The binder, an antibody Fv, covers a surface of an archaeal NYN domain-containing protein where a tyrosine-bearing loop, a hydrophobic patch edged with charged side chains, and a cluster of aspartates lie together.

Target: MFEKFKGKLESIVKNRKDANLAVFVDGPNILRKELNVDLAEIKRLLSKYGKIKIGKVFLNQYANNKLIEAVVNQGFESVVTVGDIDVSMAADAVEAVYNPAVQAIAFVTRDSDFLPAIVKAKRNGKETIVVLVEESSAAALKNNADHVIVLKKS

Starting design: VH: EVQLVESGPGLVKPSETLSLTCTVSRFSKDEELWTWIRQPPGKGLEWIGGIIIGKPSVYSSWAKSRVTISVDTSKNQFSLKLSSVTAADTAVYYCARREIDEYMPTVQFDLWGQGTLVTVSS VL: DIQMTQSPSSLSASVGDRVTITCQSIKSSSTYDLGWYQQKPGKAPKLLIYEADNLESGVPSRFSGSGSGTDFTLTISSLQPEDFATYYCAGFHFHKSIWTFGQGTKVEIK

A model of the two together, with the target as the first chain:
């Protein structure tokens, strides 16, 4: 009886690691030189919530080609748009909300304008993760996500 | 040291096309944002648009229908064409630059030409 | 469209004074690359500050920037005779990818 319960608990932990994760990165707000953010570290921190099956970094037209190459080398799709990055990112996040192959959704941003996407993800039974640079960033996102990761604790 | 020089006609008639060239002493090996900014006499600065070589041109909302920015790397030049000009287009026109070297750096303009006055008058 | 409003539109000050110029955006929902420029009569603008608080190379340390969100400040800690100029803020909206200049602040030295 105890061994059956232990096996069930281990299966639950394993299922979270086997979940499909969609990750959306707000590039202009996150990938800034002074913030020293590392996409590889973000991937490592998110790995406990599932495998990244959809990974997108949103960038404006001023992103250096070296940055775009680094994003792709980390296994992310770079999405370069001329204006309206917030609209593009929100649209792709909502698409992931209705994707039955996706169990968890992570937002990597400093901007609370993505709160509606988080709420919609929760309503559709998706696990939600927010990755913030600093503890004080985007309080509304922090209060509404299932999990919060803070890259720089002060 | 990189230098920028604006050139073109100082006088343009209403309804015609304003055409300016910025001559660059050399292009950098790094990516560079090249831009046009104007200043009507006695007034503030107004961003027009810009280009990074190999990427689409970007324009302010008022400029999209009237402005074309292009680059000729063989001549070390980038150009501004502004169609259907009126007296409101009378301004000093500046070319300016930002070197885009890694990550998401600042896009504020660290290098400016001297500017050239364009008067729109009949 | 995004607008940057500077205050005051002009001021007069003496050499050695501390001068403060403000720049304010209407919307606070986005992060800006906020720059400050100095323009002397008949000259092109010169970049002083980028990303709100970073001093451009070669700019005297009496210039400093601060602020975030909607409210930004340029400070000249001890005004010098060569600081007579018009000052402009310029905001680049990361998501909309547009620049907007403030209307300018003219600093006159007695």
């Amino acid at each position: 009886m105890f061994e059956k319960f232990k096996g069930k608990l281990e299966s639950i932990v394993k299922n979270r690691k086997d979940a499909n994760l969609a990750v959306f990165v707000d590039g202009p707000n996150i990938l800034r030189k002074e913030l020293n953010v590392d996409l590889a570290e973000i991937k490592r921190l998110l790995s406990k919530y599932g495998k990244i099956k959809i990974g997108k970094v949103f960038l404006n037209q001023y992103a250096n080609n070296k940055l775009i190459e680094a994003v792709v080398n980390q296994g992310f799709e770079s999405v370069v748009t001329v204006g309206d990055i917030d609209v593009s990112m929100a649209a792709d996040a909502v698409e992931a909300v209705y994707n039955p192959a996706v169990q968890a959704i992570a937002f990597v941003t400093r901007d609370s304008d993505f709160l509606p996407a988080i709420v919609k993800a929760k309503r559709n039974g998706k696990e939600t993760i927010v990755v913030l640079v600093e503890e004080s960033s985007a309080a509304a996102l922090k209060n509404n996500a299932d999990h919060v990761i803070v890259l720089k604790k002060s | 040291e990189v230098q920028l020089v604006e050139s073109g006609p100082g006088l343009v008639k209403p309804s015609e096309t304003l055409s300016l060239t910025c001559t660059v002493s050399r292009f950098s090996k790094d990516e560079e944002l090249w831009t046009w900014i104007r200043q009507p006499p006695g007034k503030g600065l107004e961003w027009i648009g810009g280009i990074i070589i190999g990427k689409p041109s970007v324009y302010s909302s008022w400029a999209k229908s009237r402005v074309t920015i292009s680059v000729d790397t063989s001549k070390n030049q980038f150009s501004l064409k502004l169609s259907s000009v009126t007296a409101a287009d009378t301004a000093v026109y500046y070319c300016a630059r930002r070197e885009i070297d890694e990550y998401m750096p600042t896009v504020q303009f660290d290098l400016w030409g001297q500017g050239t006055l364009v008067t729109v008058s009949s | 469209d995004i607008q940057m409003t500077q205050s005051p539109s002009s001021l007069s000050a003496s050499v050695g004074d501390r001068v403060t110029i403000t720049c304010q955006s209407i919307k606070s929902s986005s992060t800006y690359d906020l720059g400050w420029y100095q323009q002397k009569p008949g000259k092109a603008p010169k970049l002083l500050i980028y990303e709100a608080d970073n001093l451009e190379s070669g700019v005297p340390s009496r210039f400093s920037g601060s602020g975030s969100g909607t409210d930004f400040t340029l400070t000249i800690s001890s005004l010098q005779p060569e600081d007579f100029a018009t000052y402009y803020c310029a905001g680049f909206h990361f998501h909309k990818s547009i620049w907007t200049f403030g209307q300018g602040t003219k600093v006159e030295i007695k």

All structures and binding outcomes here come from computation, and none has been measured. Binder residues are marked HC (heavy chain) or LC (light chain) and numbered sequentially along each; unmarked residues are the target's. Each step modifies the baseline, the best design so far.

## Step 1: Light-chain loops

LC S29A+T31F+F92I replaces a serine grazing Asp111 and Asp113, a threonine grazing Asn29, and a phenylalanine against Tyr62. The combination is predicted to be deleterious. LC Ile92 still meets Tyr62, but the other two make no lasting contact. LC His95 also loses its backbone bond to Asp84, which may contribute.

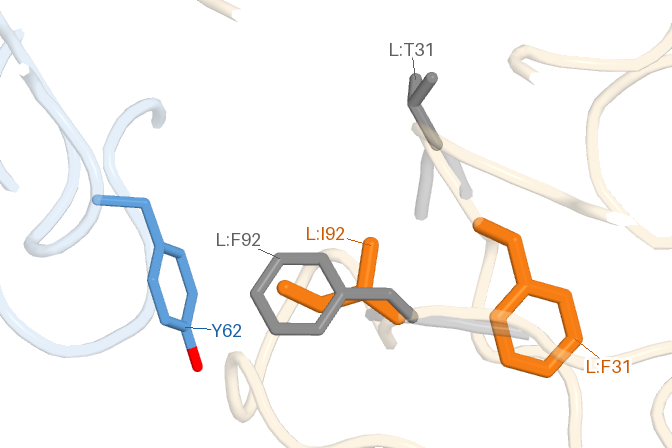
LC T31F+F92I near Tyr62, with the old binder overlaid on the new pose, old side chains gray, new ones orange and the target blue. The close-ups each come from a single predicted structure, whose polar contacts are dashed; the discussion ignores those that don't recur across predictions.

## Step 2: Polar replacements

HC K55N+M104S comes with LC S29N+F94D. HC Lys55 bonds to Ala63's backbone, HC Met104 lies against Pro28, Leu31, Ala63 and Leu67, LC Phe94 covers Pro28 and Arg32, and LC Ser29 is peripheral. The predicted effect is strongly deleterious. No reliable pose emerges, plausibly because two hydrophobic contacts go at once.

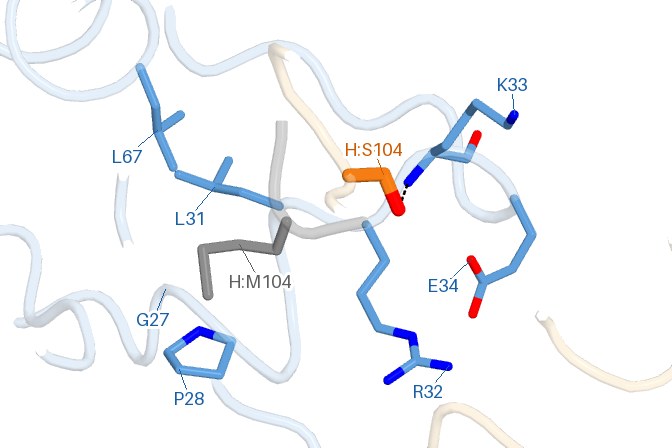
HC M104S with Pro28, Leu31 and Leu67.

## Step 3: CDR-H2 and CDR-H3

HC K55R+V58A+M104F changes the same lysine and methionine, plus a valine against Gln61. This is predicted to be beneficial and becomes the baseline. HC Arg55 bonds to Asn65 and the backbones of Gln61 and Ala63, HC Ala58 retains Gln61, and HC Phe104 rests on Leu31, Arg32 and Lys33. Arginine's extra hydrogen-bond donors and the ring's broad face could both help.

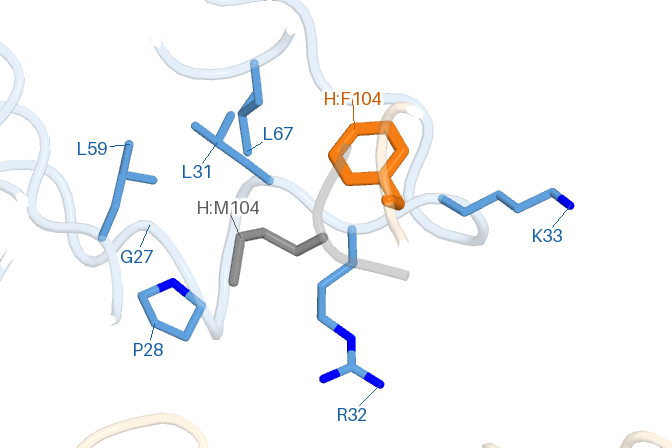
HC M104F with Leu31, Arg32 and Lys33.

## Step 4: Around Asn64 and Asp84

HC E31S+I100S and LC K96H alter a glutamate bonded to Asn64 and Asn65, an isoleucine whose backbone bonds to Asn64, and a lysine paired with Asp84. Together they are predicted to be deleterious. HC Ser31 still reaches both asparagines, whereas HC Ser100 and LC His96 only graze the target, making them the likelier causes.

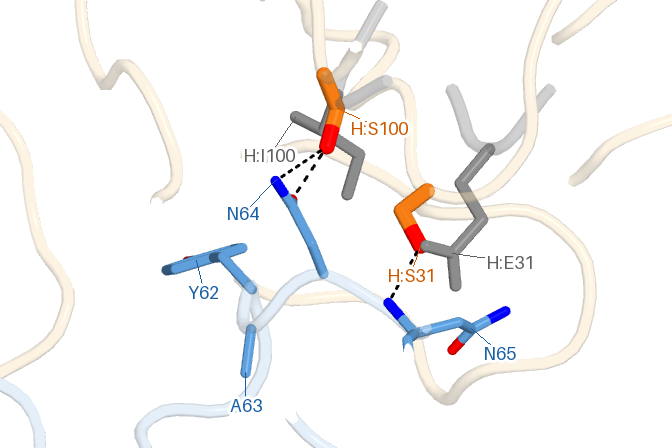
HC E31S+I100S beside Asn64 and Asn65.

## Step 5: Marginal contacts

HC V107Y and LC S30N+T31S replace a valine skimming Tyr62, a serine with no stable partner, and a threonine bonded to Asn29. Predicted to be strongly beneficial, all three enter the baseline. HC Tyr107 bonds to Asn60, LC Asn30 meets Arg110, and LC Ser31 brushes Asp111. Elsewhere, HC Asp101 pairs with Lys33. The two longer side chains probably span gaps their predecessors could not.

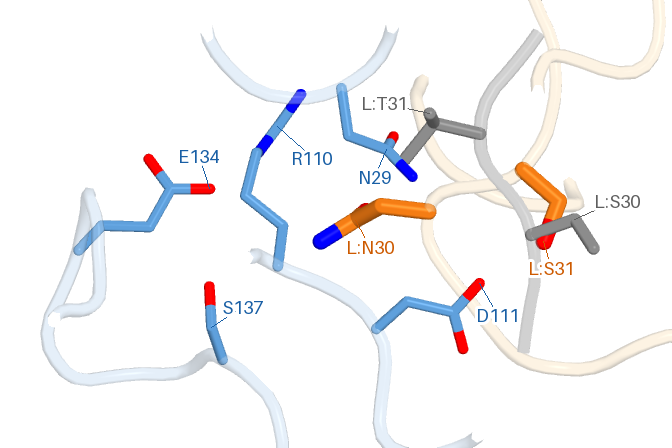
LC S30N+T31S near Asn29, Arg110 and Asp111, with the old binder overlaid on the new pose.

## Step 6: CDR-H1 and CDR-L3

HC E31H+L33T and LC F94Q change the glutamate at Asn64 and Asn65, a leucine on Tyr62, and the ring over Pro28, Asn29 and Arg32. The prediction is strongly deleterious. HC Thr33 keeps Tyr62, but HC His31 retains only Asn64 and LC Gln94 only Pro28. Lost bonds to Asn65 and lost aromatic packing are both plausible causes.

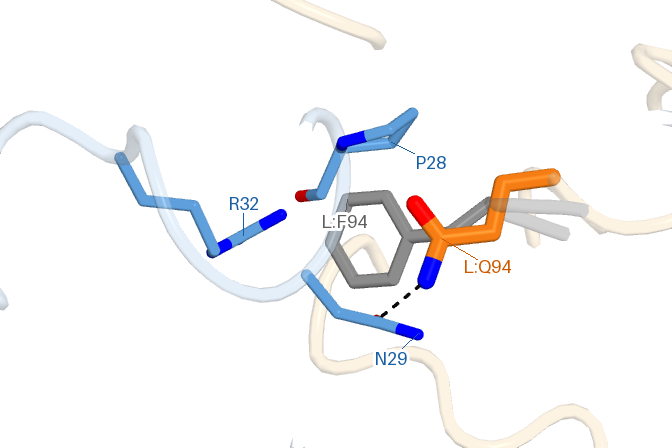
LC F94Q with Pro28, Asn29 and Arg32.

## Step 7: Charges in both CDR3 loops

HC R98Y+E102R joins LC F94Q+K96L. HC Arg98 bonds to Tyr62's backbone, HC Glu102 pairs with Lys66, LC Lys96 pairs with Asp84, and LC Phe94 sits as before. The set is predicted to be deleterious. HC Tyr98 and LC Leu96 disengage, and LC Gln94 leaves Arg32. New bonds from HC Arg102's backbone to Leu67 and from LC Gln94 to Asn60 apparently cannot compensate.

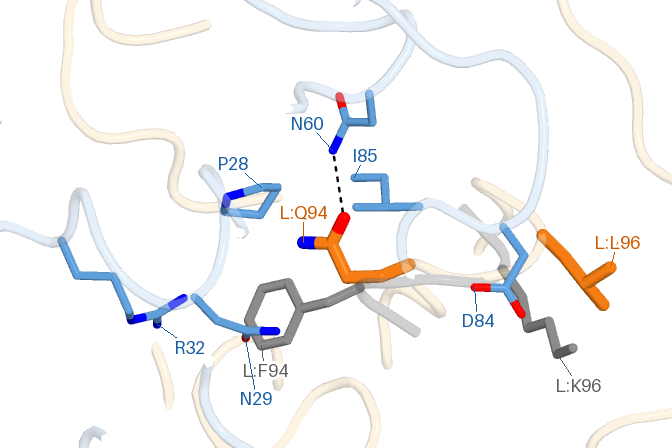
LC F94Q+K96L with Pro28, Arg32, Asn60 and Asp84.

## Step 8: Near Lys66 and Arg32

HC Y103D and LC S29L+D33N replace a tyrosine against Lys66 and residues brushing Asp111 and Arg32. A strongly deleterious effect is predicted. LC Asn33 bonds to Arg32, but LC Leu29 finds no partner, HC Asp103 scarcely reaches the target, and HC Glu102 loses Lys66. This edge seems to favor a large ring over a short acid, despite the nearby lysine.

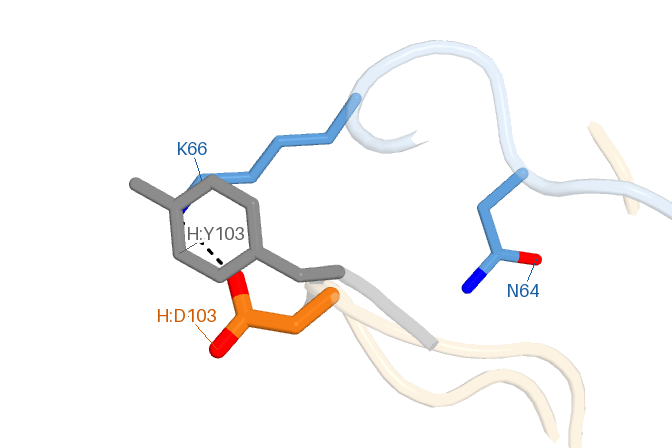
HC Y103D beside Asn64 and Lys66.

## Step 9: Around Tyr62 and Lys66

HC L33S+Y103W and LC S97N alter the leucine on Tyr62, the tyrosine on Lys66, and a serine bonded to Tyr62 and Gly83. These are predicted to be deleterious. Both HC positions keep their partners, and LC Asn97 bonds to Gln61 and the backbones of Val82 and Gly83. The contacts offer no clear explanation.

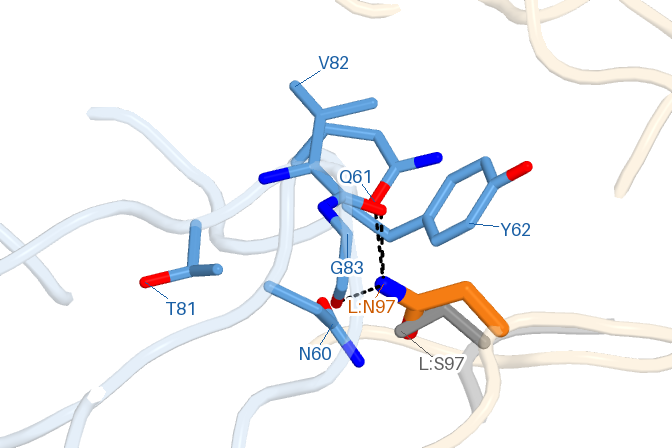
LC S97N with Gln61, Tyr62, Val82 and Gly83.

## Step 10: Three hydroxyl side chains

HC Y107L and LC S31D+S97T change the tyrosine bonded to Asn60, the serine brushing Asp111, and the serine between Tyr62 and Gly83. The result is predicted to be strongly deleterious. HC Leu107 touches Tyr62 instead, LC Asp31 grazes Asn29, and LC Thr97 bonds to Gln61 and Gly83. Losing the tyrosine, or adding an acid near Asp111, may be responsible.

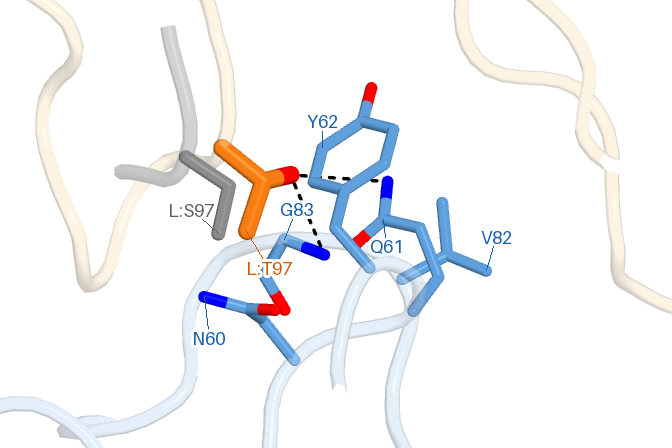
LC S97T with Asn60, Gln61, Tyr62 and Gly83.

## Step 11: Around Glu34 and Tyr62

HC L33I+P105D accompanies LC E51K+S97A. HC Leu33 touches Tyr62, HC Pro105 touches Leu67, LC Glu51 lies near the like-charged Glu34, and LC Ser97 bonds to Tyr62 and Gly83. The changes are predicted to be beneficial and are carried forward. LC Lys51 forms a salt bridge with Glu34, HC Ile33 keeps Tyr62, and LC Ala97 fits against Asn60 and Tyr62. HC Asp105 meets Lys33, though it also approaches Glu34. Turning repulsion into attraction at LC position 51 is an appealing explanation, but that change is never tested alone.

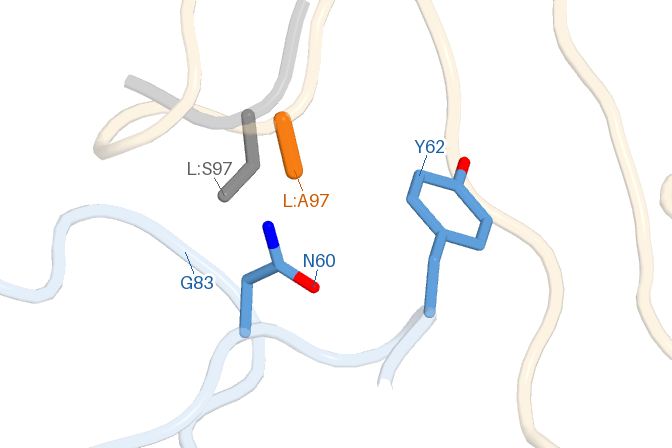
LC S97A with Asn60, Tyr62 and Gly83.

## Step 12: CDR-H1 and the hydrophobic patch

HC E31R+I33V+F104Y replaces the glutamate bonded to Asn65, the isoleucine on Tyr62, and a phenylalanine now surrounded by residues including Pro28, Leu31, Leu59 and Leu67. This is predicted to be strongly deleterious, and the binder cannot be placed reliably. Burying a hydroxyl among leucines could be costly, as could the bulky, oppositely charged arginine.

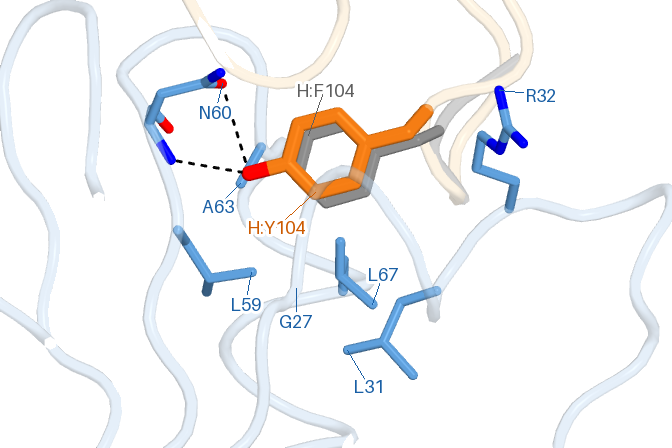
HC F104Y with Leu31, Leu59, Ala63 and Leu67.

## Step 13: Around Asn64 and Arg32

HC I100R+D101A and LC F94Y change the isoleucine on Asn64, the aspartate paired with Lys33, and the ring on Pro28 and Arg32. Their predicted effect is strongly deleterious. HC Arg100 bonds to Tyr62's backbone and LC Tyr94 to Arg32, but HC Ala101 disengages and HC Tyr103 leaves Leu31 and Lys33. CDR-H3 may be less well seated.

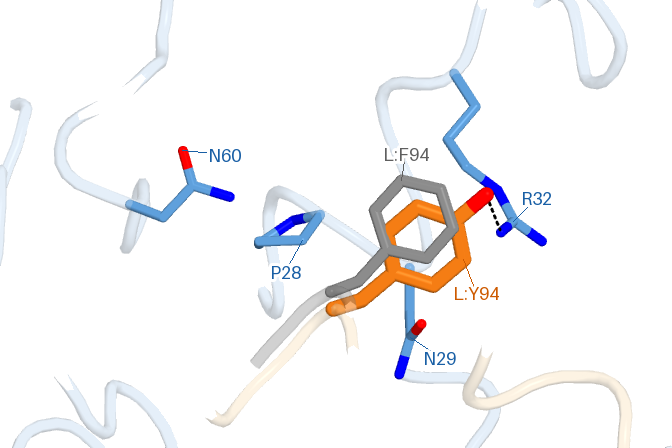
LC F94Y with Pro28, Arg32 and Asn60.

## Step 14: Smaller side chains

HC E31S+D101S and LC W99F trim the glutamate at Asn65, the aspartate at Lys33, and a tryptophan on Tyr62. The trio is predicted to be neutral, so the baseline stands. HC Ser31 bonds to Asn65's backbone, HC Ser101 keeps its backbone bond to Asn64, and LC Phe99 loses contact. The salt bridges from HC Asp101 and LC Lys96 vanish, so they may be dispensable, or offset by new contacts from HC Gly50 and HC Ala58.

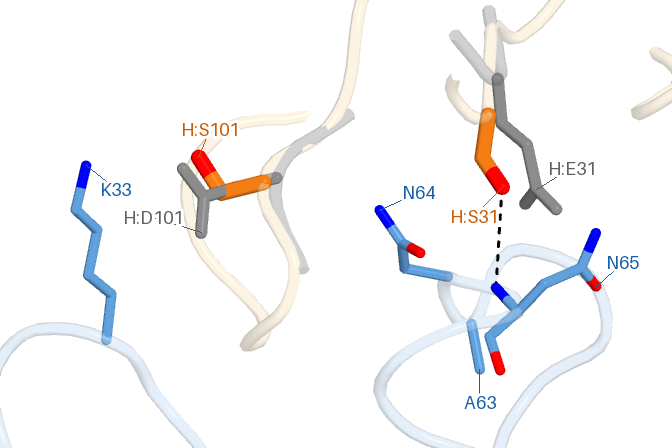
HC E31S+D101S with Lys33, Asn64 and Asn65.

## What the predictions favor

The best design combines steps 3, 5 and 11 and is predicted to bind much better than the start.

Final design: VH: EVQLVESGPGLVKPSETLSLTCTVSRFSKDEEIWTWIRQPPGKGLEWIGGIIIGRPSAYSSWAKSRVTISVDTSKNQFSLKLSSVTAADTAVYYCARREIDEYFDTYQFDLWGQGTLVTVSS VL: DIQMTQSPSSLSASVGDRVTITCQSIKSSNSYDLGWYQQKPGKAPKLLIYKADNLESGVPSRFSGSGSGTDFTLTISSLQPEDFATYYCAGFHFHKAIWTFGQGTKVEIK

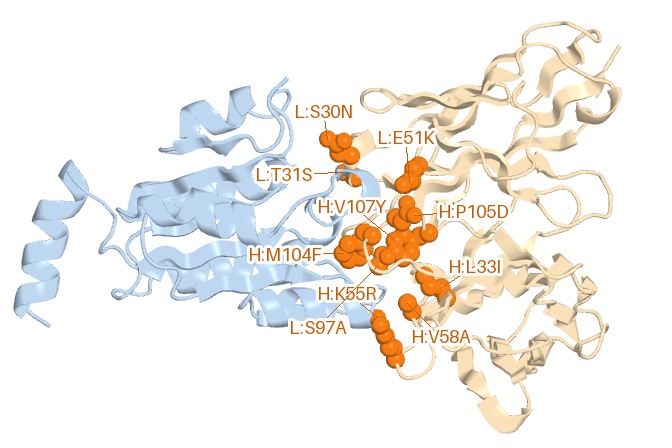
The final complex, with the target pale blue, the binder pale orange, and side chains that differ from the start as orange spheres.

Because changes come in groups, individual preferences remain inferences. The predictions favor aromatic packing: HC Phe104 in the leucine-lined patch, LC Phe94 over Pro28 and Arg32, HC Tyr103 along Leu31, Lys33 and Leu67, and HC Tyr107 against Tyr62. HC Ile33, LC Phe92 and a small LC Ala97 also surround that tyrosine.

Around this core, they favor well-matched polar groups: HC Arg55 donating hydrogen bonds to the Gln61 and Ala63 backbones, LC Asn30 at Arg110, LC Lys51 opposite Glu34, and LC Lys96 beside Asp84. LC His95 bonds to Asp26, Asn29 and Asp86, though it is never varied. Serine appears tolerable at HC positions 31 and 101.

The predictions disfavor combinations that put polar groups, even a tyrosine hydroxyl, at HC 104 or LC 94, histidine or arginine at HC 31, or aspartate at HC 103. Extra hydrogen bonds do not appear to make up for disturbed packing.